The starting design is a 70-residue minibinder that lays its first strand along a strand of FMN reductase from Thalassospira, with its sheet and helix covering the surface on either side.

Target sequence: MMERLNLAIIYGSASKGRFCDTIVNWLVPIILEDGDFLIETIDPALIKHTPRSGRQNCPVTTQIRPAIAEADAYLIVTPEYNHSFTGELKLLIDSARDEWCRKPAGFVTYGGISGGLRAAEQLRNVFGELHVATIRETVSFANVWDCFGDDGRPYDNATARAAVQKQLADLKWWARALRDARLPLETLEHAPVAGTGPQQGIQGTLQNQFA

Starting binder sequence: MRRILVPGRDGIYFIFEREDDDDGYATVRGYRYDYDDDEFDFSNLETVRFPESDRRAYAAFITAYLERNR

The two are predicted to dock like this:
Amino acid sequence: MMERLNLAIIYGSASKGRFCDTIVNWLVPIILEDGDFLIETIDPALIKHTPRSGRQNCPVTTQIRPAIAEADAYLIVTPEYNHSFTGELKLLIDSARDEWCRKPAGFVTYGGISGGLRAAEQLRNVFGELHVATIRETVSFANVWDCFGDDGRPYDNATARAAVQKQLADLKWWARALRDARLPLETLEHAPVAGTGPQQGIQGTLQNQFA
Amino acid sequence: MRRILVPGRDGIYFIFEREDDDDGYATVRGYRYDYDDDEFDFSNLETVRFPESDRRAYAAFITAYLERNR
């Protein structure tokens, strides 16, 4: 099977010196080696426009809406700011609307004692409004500055990689199910075209995709 | 075409672009972008091709590129 899923990895902070750089740099090889995702990164730090305009002015990331639209799944890598996610992430989310619809999102969170989990919970409400299915499997780094060594890897790399791999498996299931559901499969092979009559088993299969 | 942007120091980003060709191979390019000057720097451009089915080649290229160029 050569069909891969388009994954958008979204940075949840635009702050100078942000820790999500370290986490995303560690995640990218893991996800690529898993092999079922094609990755695109979306970074609010690269947006050079008035936040409320929604227009993209950065020559490297001038097509945020198309990148969101092409994605089959999202992975949000975010700190927790003031019991919530960042303002820069909210502005990025608000730059699109229907492009988000009926796709899954997973969270990789970080912070102090909470590990960024409060940010994830606030984001579930936001994505619920946008018709995004937020998955249960979340990867969280509590006291994140103590989790990563000088080589940019978690000190307990094996445990952290296993958590990501479990999250990716769950994300893939949702992404495939929802991609199939977005495709219009009402009519089986040329039923209204001259020749072949309807195929009963095939129509039953299509109905099961929505159960 | 898909892009991965990896932040470096001082407003530098490393850009990795992947294009799956019609012949079952992928072509990947790595190069540098200076965000503050809005300038692409192709002096360190590297290009590699590998079969689309090779799950490790892209990650290995990114890791090696960053080791050589950061």

Binder R3 and L5 form backbone hydrogen bonds with target T41. On one side, the binder's sheet covers target L46 and V60; on the other, its helix rests against target P29, L32 and E33. All structures and binding effects here are computed, and none has been checked by experiment. Each design is made from the best one so far, called the parent.

Problem 1. Binder Y33 touches target V60, loop residue Y35 lies against target L46, K48 and C58, and R55 forms a salt bridge with target D36. Is Y33T/Y35R/R55L bad news for binding?

Solution. Yes, predicted binding suffers greatly, and no reliable pose emerges. Losing two aromatic rings and a salt bridge may remove too much interface, though no single substitution can be blamed.

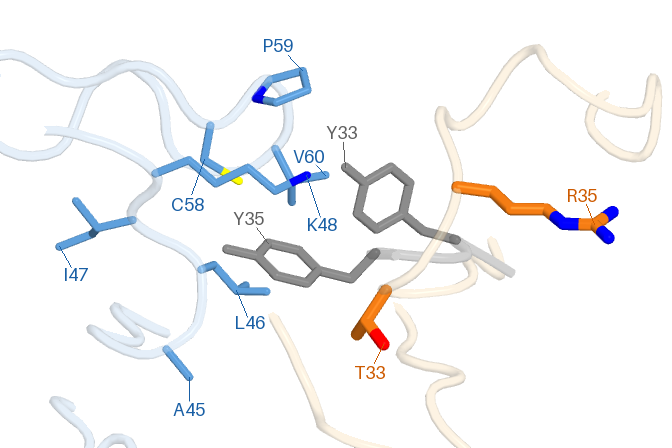
Y35R and Y33T are laid onto the parent's pose near target L46, K48 and V60, with old side chains gray, new ones orange and target residues blue. The close-ups each come from a single predicted structure, whose polar contacts are dashed; the text counts only contacts that most of the models share.

Problem 2. Binder F40, on the fourth strand, rests on target V60. Should we worry that F40Y might wreck binding?

Solution. No, it is predicted to enhance binding, and this design becomes the parent. Y40 keeps the contact, while binder Y35 gains a hydrogen bond to the backbone of target L46. The added hydroxyl has no evident partner, so its benefit may be indirect.

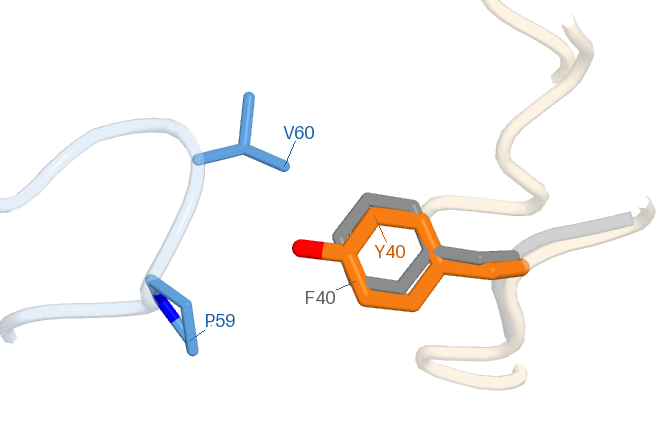
F40Y is shown with target P59 and V60.

Problem 3. Binder I4, on the first strand, nestles against target V28 and I39. Will I4K let the binder engage the target more strongly?

Solution. No, far less strongly by prediction. The binder finds no dependable placement, probably because a charged amine is costly to bury among hydrophobic side chains.

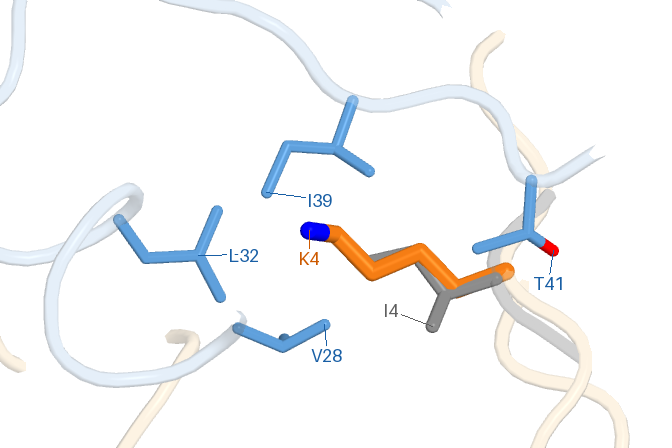
I4K is laid onto the parent's pose near target V28, L32, I39 and T41.

Problem 4. Binder R2 hydrogen-bonds to target N6 and touches L38, while I4 meets target V28 and I39. Does R2M/I4K spell trouble?

Solution. Yes, modelled binding suffers. The binder adopts a different pose, with M2 against target residues including I42, L46 and I64, and K4 in a salt bridge with target E70. The lysine plausibly drives the move by favoring an acidic partner over the hydrophobic patch.

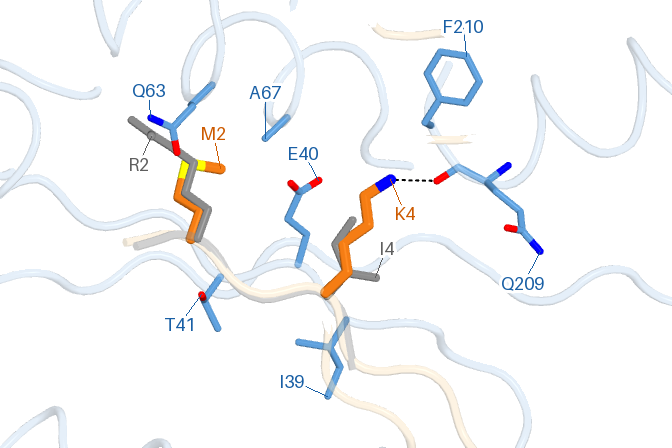
R2M/I4K is shown with the parent laid onto the new pose, near target E40, T41 and Q63.

Problem 5. Binder Y33, on the third strand, lies against target V60. Is there reason to fear Y33W?

Solution. Yes, binding is predicted to worsen sharply. W33 meets target C58 and P59 instead, and binder Y35 loses its hydrogen bond to target L46 and trades contact with K48 for H49. The larger ring seems to disturb its neighbor's fit.

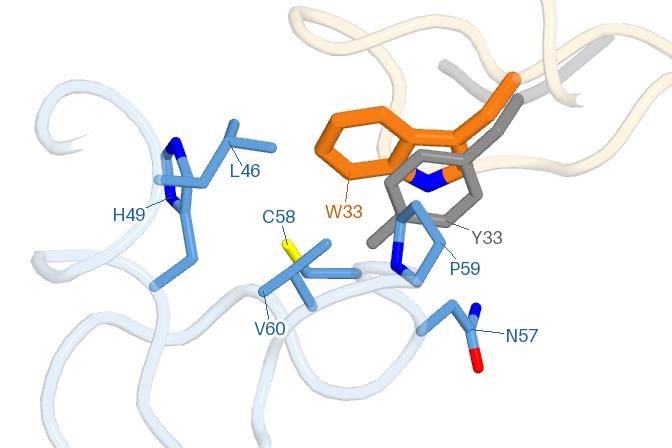
Y33W is shown with target H49, C58, P59 and V60.

Problem 6. In the binder's loops, Y35 hydrogen-bonds to the backbone of target L46, S53 grazes target R4, and R55 lies along target E33, D34 and G35. Will Y35E/S53W/R55H strengthen the hold?

Solution. No, the computed hold is much weaker. E35 has no stable contact, W53 only brushes target R4, and H55 loses the hydrogen bond to target D34. Removing the ring from target L46 is a likely cost, although the three effects cannot be separated.

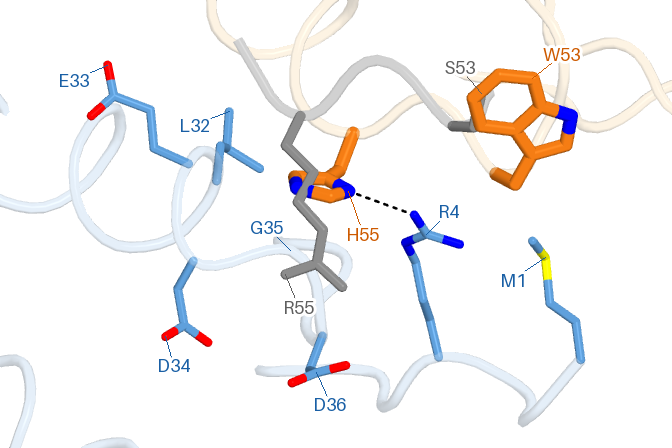
R55H and S53W are shown with target R4, E33, D34 and G35.

Problem 7. Binder loop residue E52 makes a backbone hydrogen bond with target R4. Is E52K bad news?

Solution. Yes, predicted binding falls steeply. The hydrogen bond survives, so the contacts do not explain the drop. Repulsion between the new lysine and the target arginine is a reasonable guess.

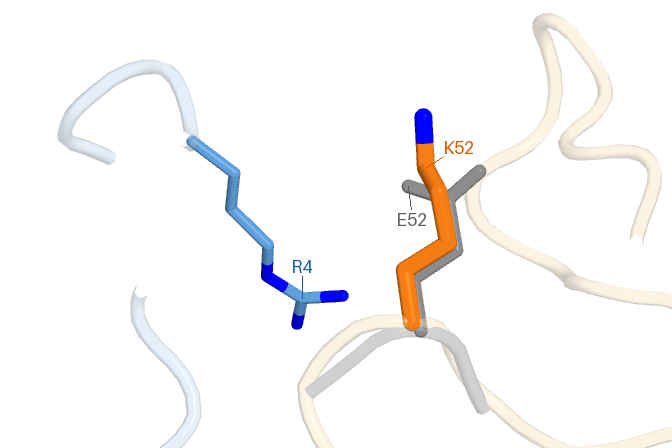
E52K is shown with target R4.

Problem 8. Binder R2 meets target N6 and L38, V6 on the same strand scarcely reaches target N25, and E52 bonds to target R4. Might R2M/V6L/E52S wreck binding?

Solution. No, it is expected to enhance binding greatly, and this design becomes the parent. M2 spreads across target N6, L38, I39 and E40, L6 reaches target V28, and S52 keeps the backbone bond. Binder P7 also gains a backbone hydrogen bond with target N25. Fuller nonpolar packing along the first strand probably helps, but the credit belongs to the set.

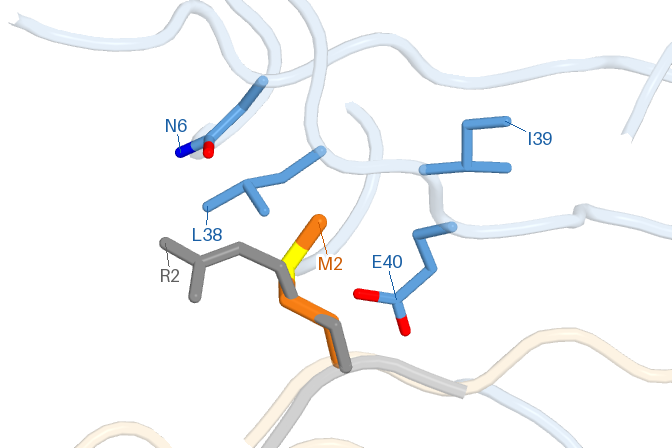
R2M is shown with target N6, L38, I39 and E40.

Problem 9. Binder R18, on the second strand, touches target L38 close to the like charge of target R4. Binder Y35 sits on target L46, and Y40 on target P59 and V60. Will R18D/Y35W/Y40L engage the target more strongly?

Solution. No, less strongly in the model. D18 makes no lasting contact, W35 covers target L46 and K48, and L40 retains only target P59. First-strand contacts also rearrange. The lost packing may outweigh any relief from charge repulsion.

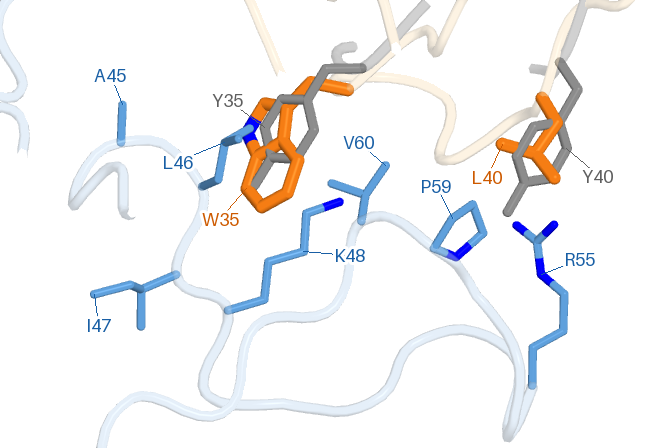
Y35W and Y40L are shown with target L46, K48, P59 and V60.

Problem 10. Binder M2 covers target N6, L38, I39 and E40, and S53 now has a backbone hydrogen bond with target R4. Is M2R/S53D bad for binding?

Solution. Yes, computed binding suffers. R2 keeps only a hydrogen bond to target N6, and D53 hardly reaches target R4. Losing the methionine's broad packing is a plausible cause, though either substitution could contribute.

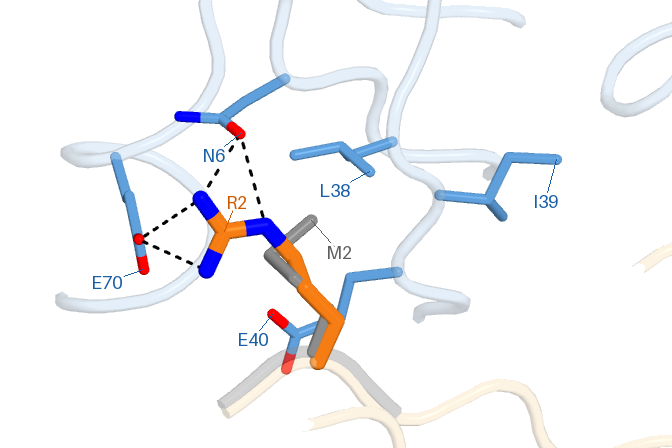
M2R is shown with target N6, L38, I39 and E40.

Problem 11. Binder R3 pairs backbone to backbone with target T41 and hydrogen-bonds to the backbone of target P59. Should R3K worry us?

Solution. No, it seems to leave predicted binding alone, and the parent stays. K3 keeps the strand pairing and bonds to the backbone of target V60 instead. Either long, positive side chain apparently serves.

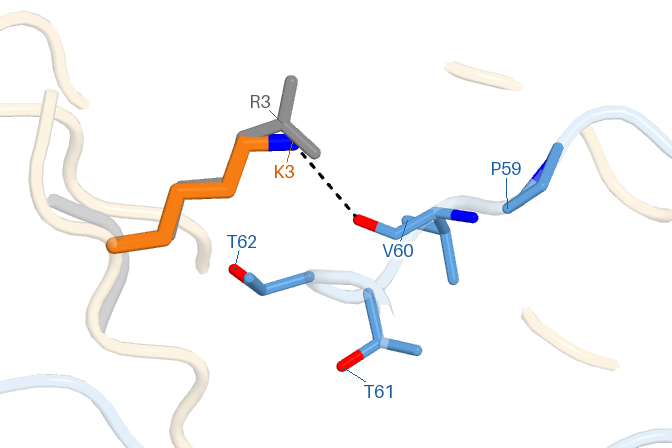
R3K is shown with target P59, V60, T61 and T62.

Problem 12. Binder L6 touches target V28, and Y35 both rests on and hydrogen-bonds to target L46. Will L6Y/Y35E tighten the interaction?

Solution. No, the modelled interaction is far weaker. The pose shifts, Y6 meets target N25, and E35 merely skims target A45. Binder I4 also loses target V28. Extra bulk at position 6 and the missing ring at 35 could each unsettle the fit.

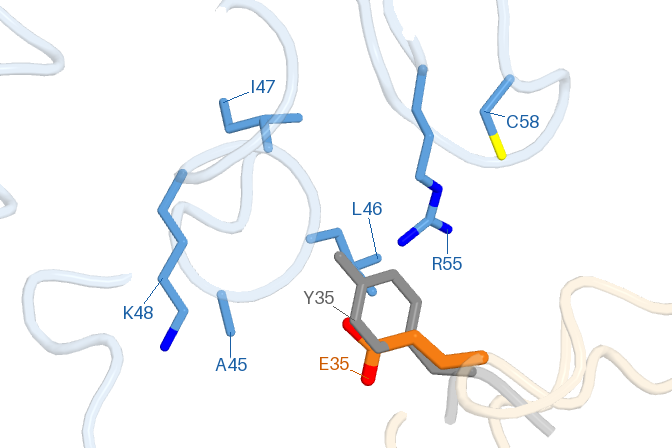
Y35E is shown with target A45, L46, K48 and C58.

Problem 13. Binder M2 spans target N6 and L38 through E40, S52 bonds to target R4, and N69, near the chain's end, has no regular partner. Does M2R/S52E/N69H spell trouble?

Solution. Yes, binding is expected to suffer. R2 contacts only target N6 and L38, E52 preserves the backbone bond, and H69 stays unengaged. Suspicion again falls on losing the methionine, though that change is not isolated.

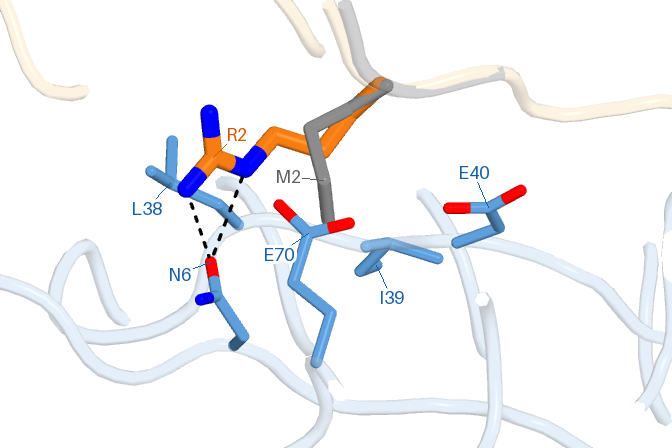
M2R is shown beside target N6, L38, I39 and E40.

Problem 14. Binder loop residue D54 only brushes target R4. Is there cause to fear D54Y?

Solution. Yes, binding is predicted to worsen greatly. Y54 has no persistent target contact, and so small a contact change explains little. The aspartate may support the loop's shape or offer favorable charge near the target arginine.

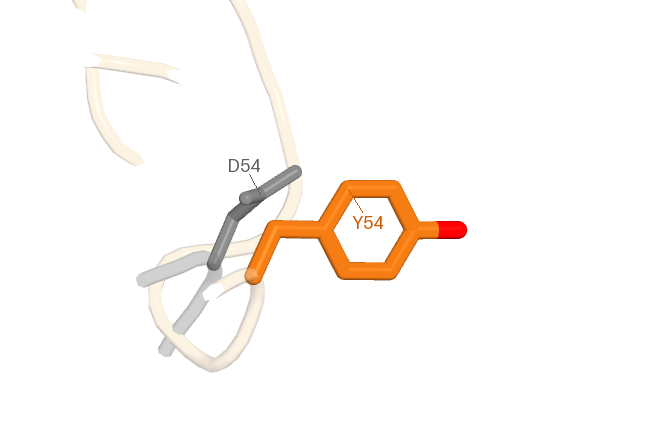
D54Y is shown with no target residue close enough to draw.

Problem 15. Binder S53 has a backbone hydrogen bond with target R4, while helix residue L66 has no stable contact. Will S53D/L66M let the binder engage more strongly?

Solution. Yes, more strongly by prediction, and this design becomes the parent. D53 loses the bond and M66 just grazes target N25, so contacts do not account for the gain. Added negative charge in the loop near target R4 might help, but neither substitution is tested alone.

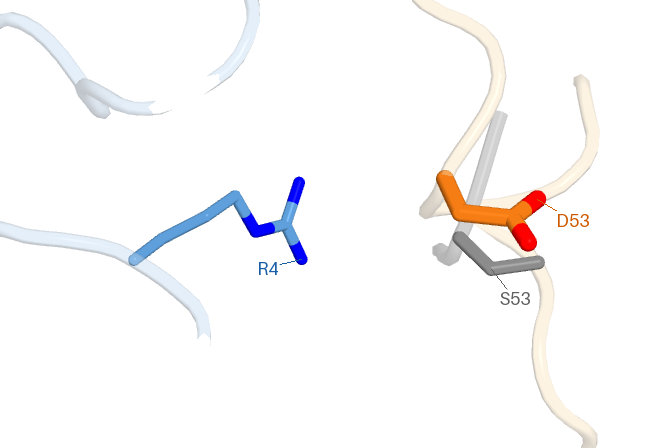
S53D is shown with target R4.

Problem 16. Binder Y33 still rests on target V60. Is Y33I bad news?

Solution. No, the prediction is neutral, and the parent is kept. I33 makes only glancing contact with target P59. The ring appears dispensable here, perhaps because binder I15 and Y40 also cover target V60.

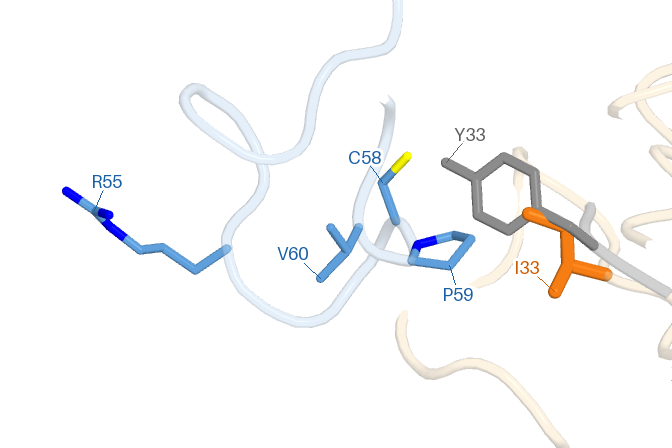
Y33I is shown with target C58, P59 and V60.

Problem 17. Binder helix residue A59 fits against target P29, L32 and E33. Should we worry that A59K might wreck binding?

Solution. Yes, binding is predicted to worsen severely. The binder takes another pose, where K59 forms a salt bridge with target E70. The original meeting of the two helices probably leaves no room for a long, charged side chain.

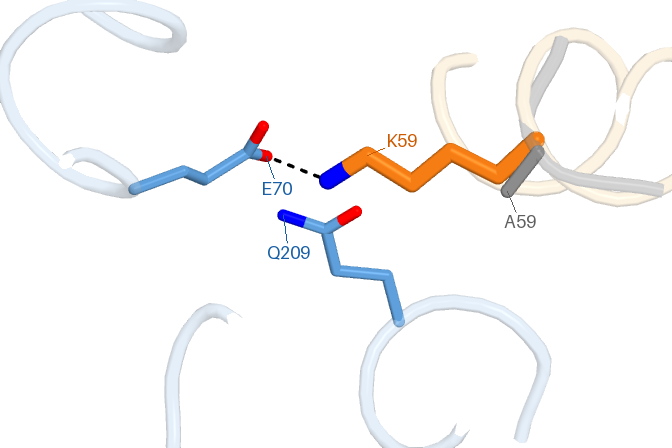
A59K is shown with the parent laid onto the new pose, near target E70 and Q209.

The best design overall comes from Problem 15. It carries R2M/V6L/F40Y/E52S/S53D/L66M, has a confidently modelled interface, and is predicted to bind far better than the start.

Final binder sequence: MMRILLPGRDGIYFIFEREDDDDGYATVRGYRYDYDDDEYDFSNLETVRFPSDDRRAYAAFITAYMERNR

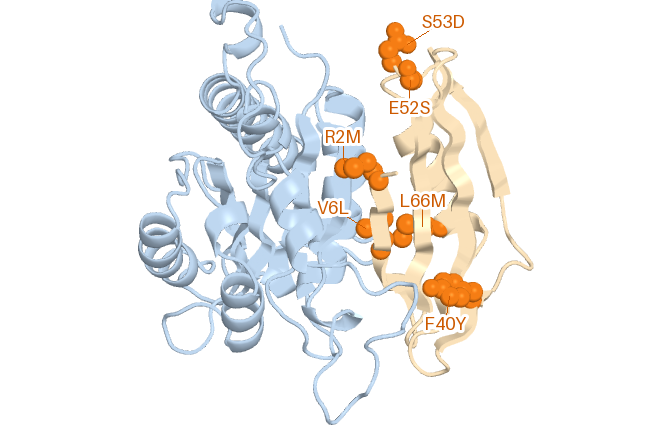
The final complex is shown with the target pale blue, the binder pale orange and side chains that differ from the start as orange spheres.

For this target, the predictions favor a first strand that pairs with target T41 through binder positions 3 and 5 and carries nonpolar side chains: methionine at 2, isoleucine at 4, and leucine at 5 and 6. Position 3 accepts arginine or lysine. They also favor tyrosines at binder positions 35 and 40, over target L46 and V60, and a small alanine at 59 against the target helix. Binder position 33 tolerates tyrosine or isoleucine, and the loop from 52 to 54, near target R4, fares best with small polar or acidic residues.

The clearest things to avoid are lysine at binder positions 4, 52 or 59, tryptophan at 33 and tyrosine at 54. On the less direct evidence of combined substitutions, the predictions also disfavor arginine at 2 and a charged residue at 35.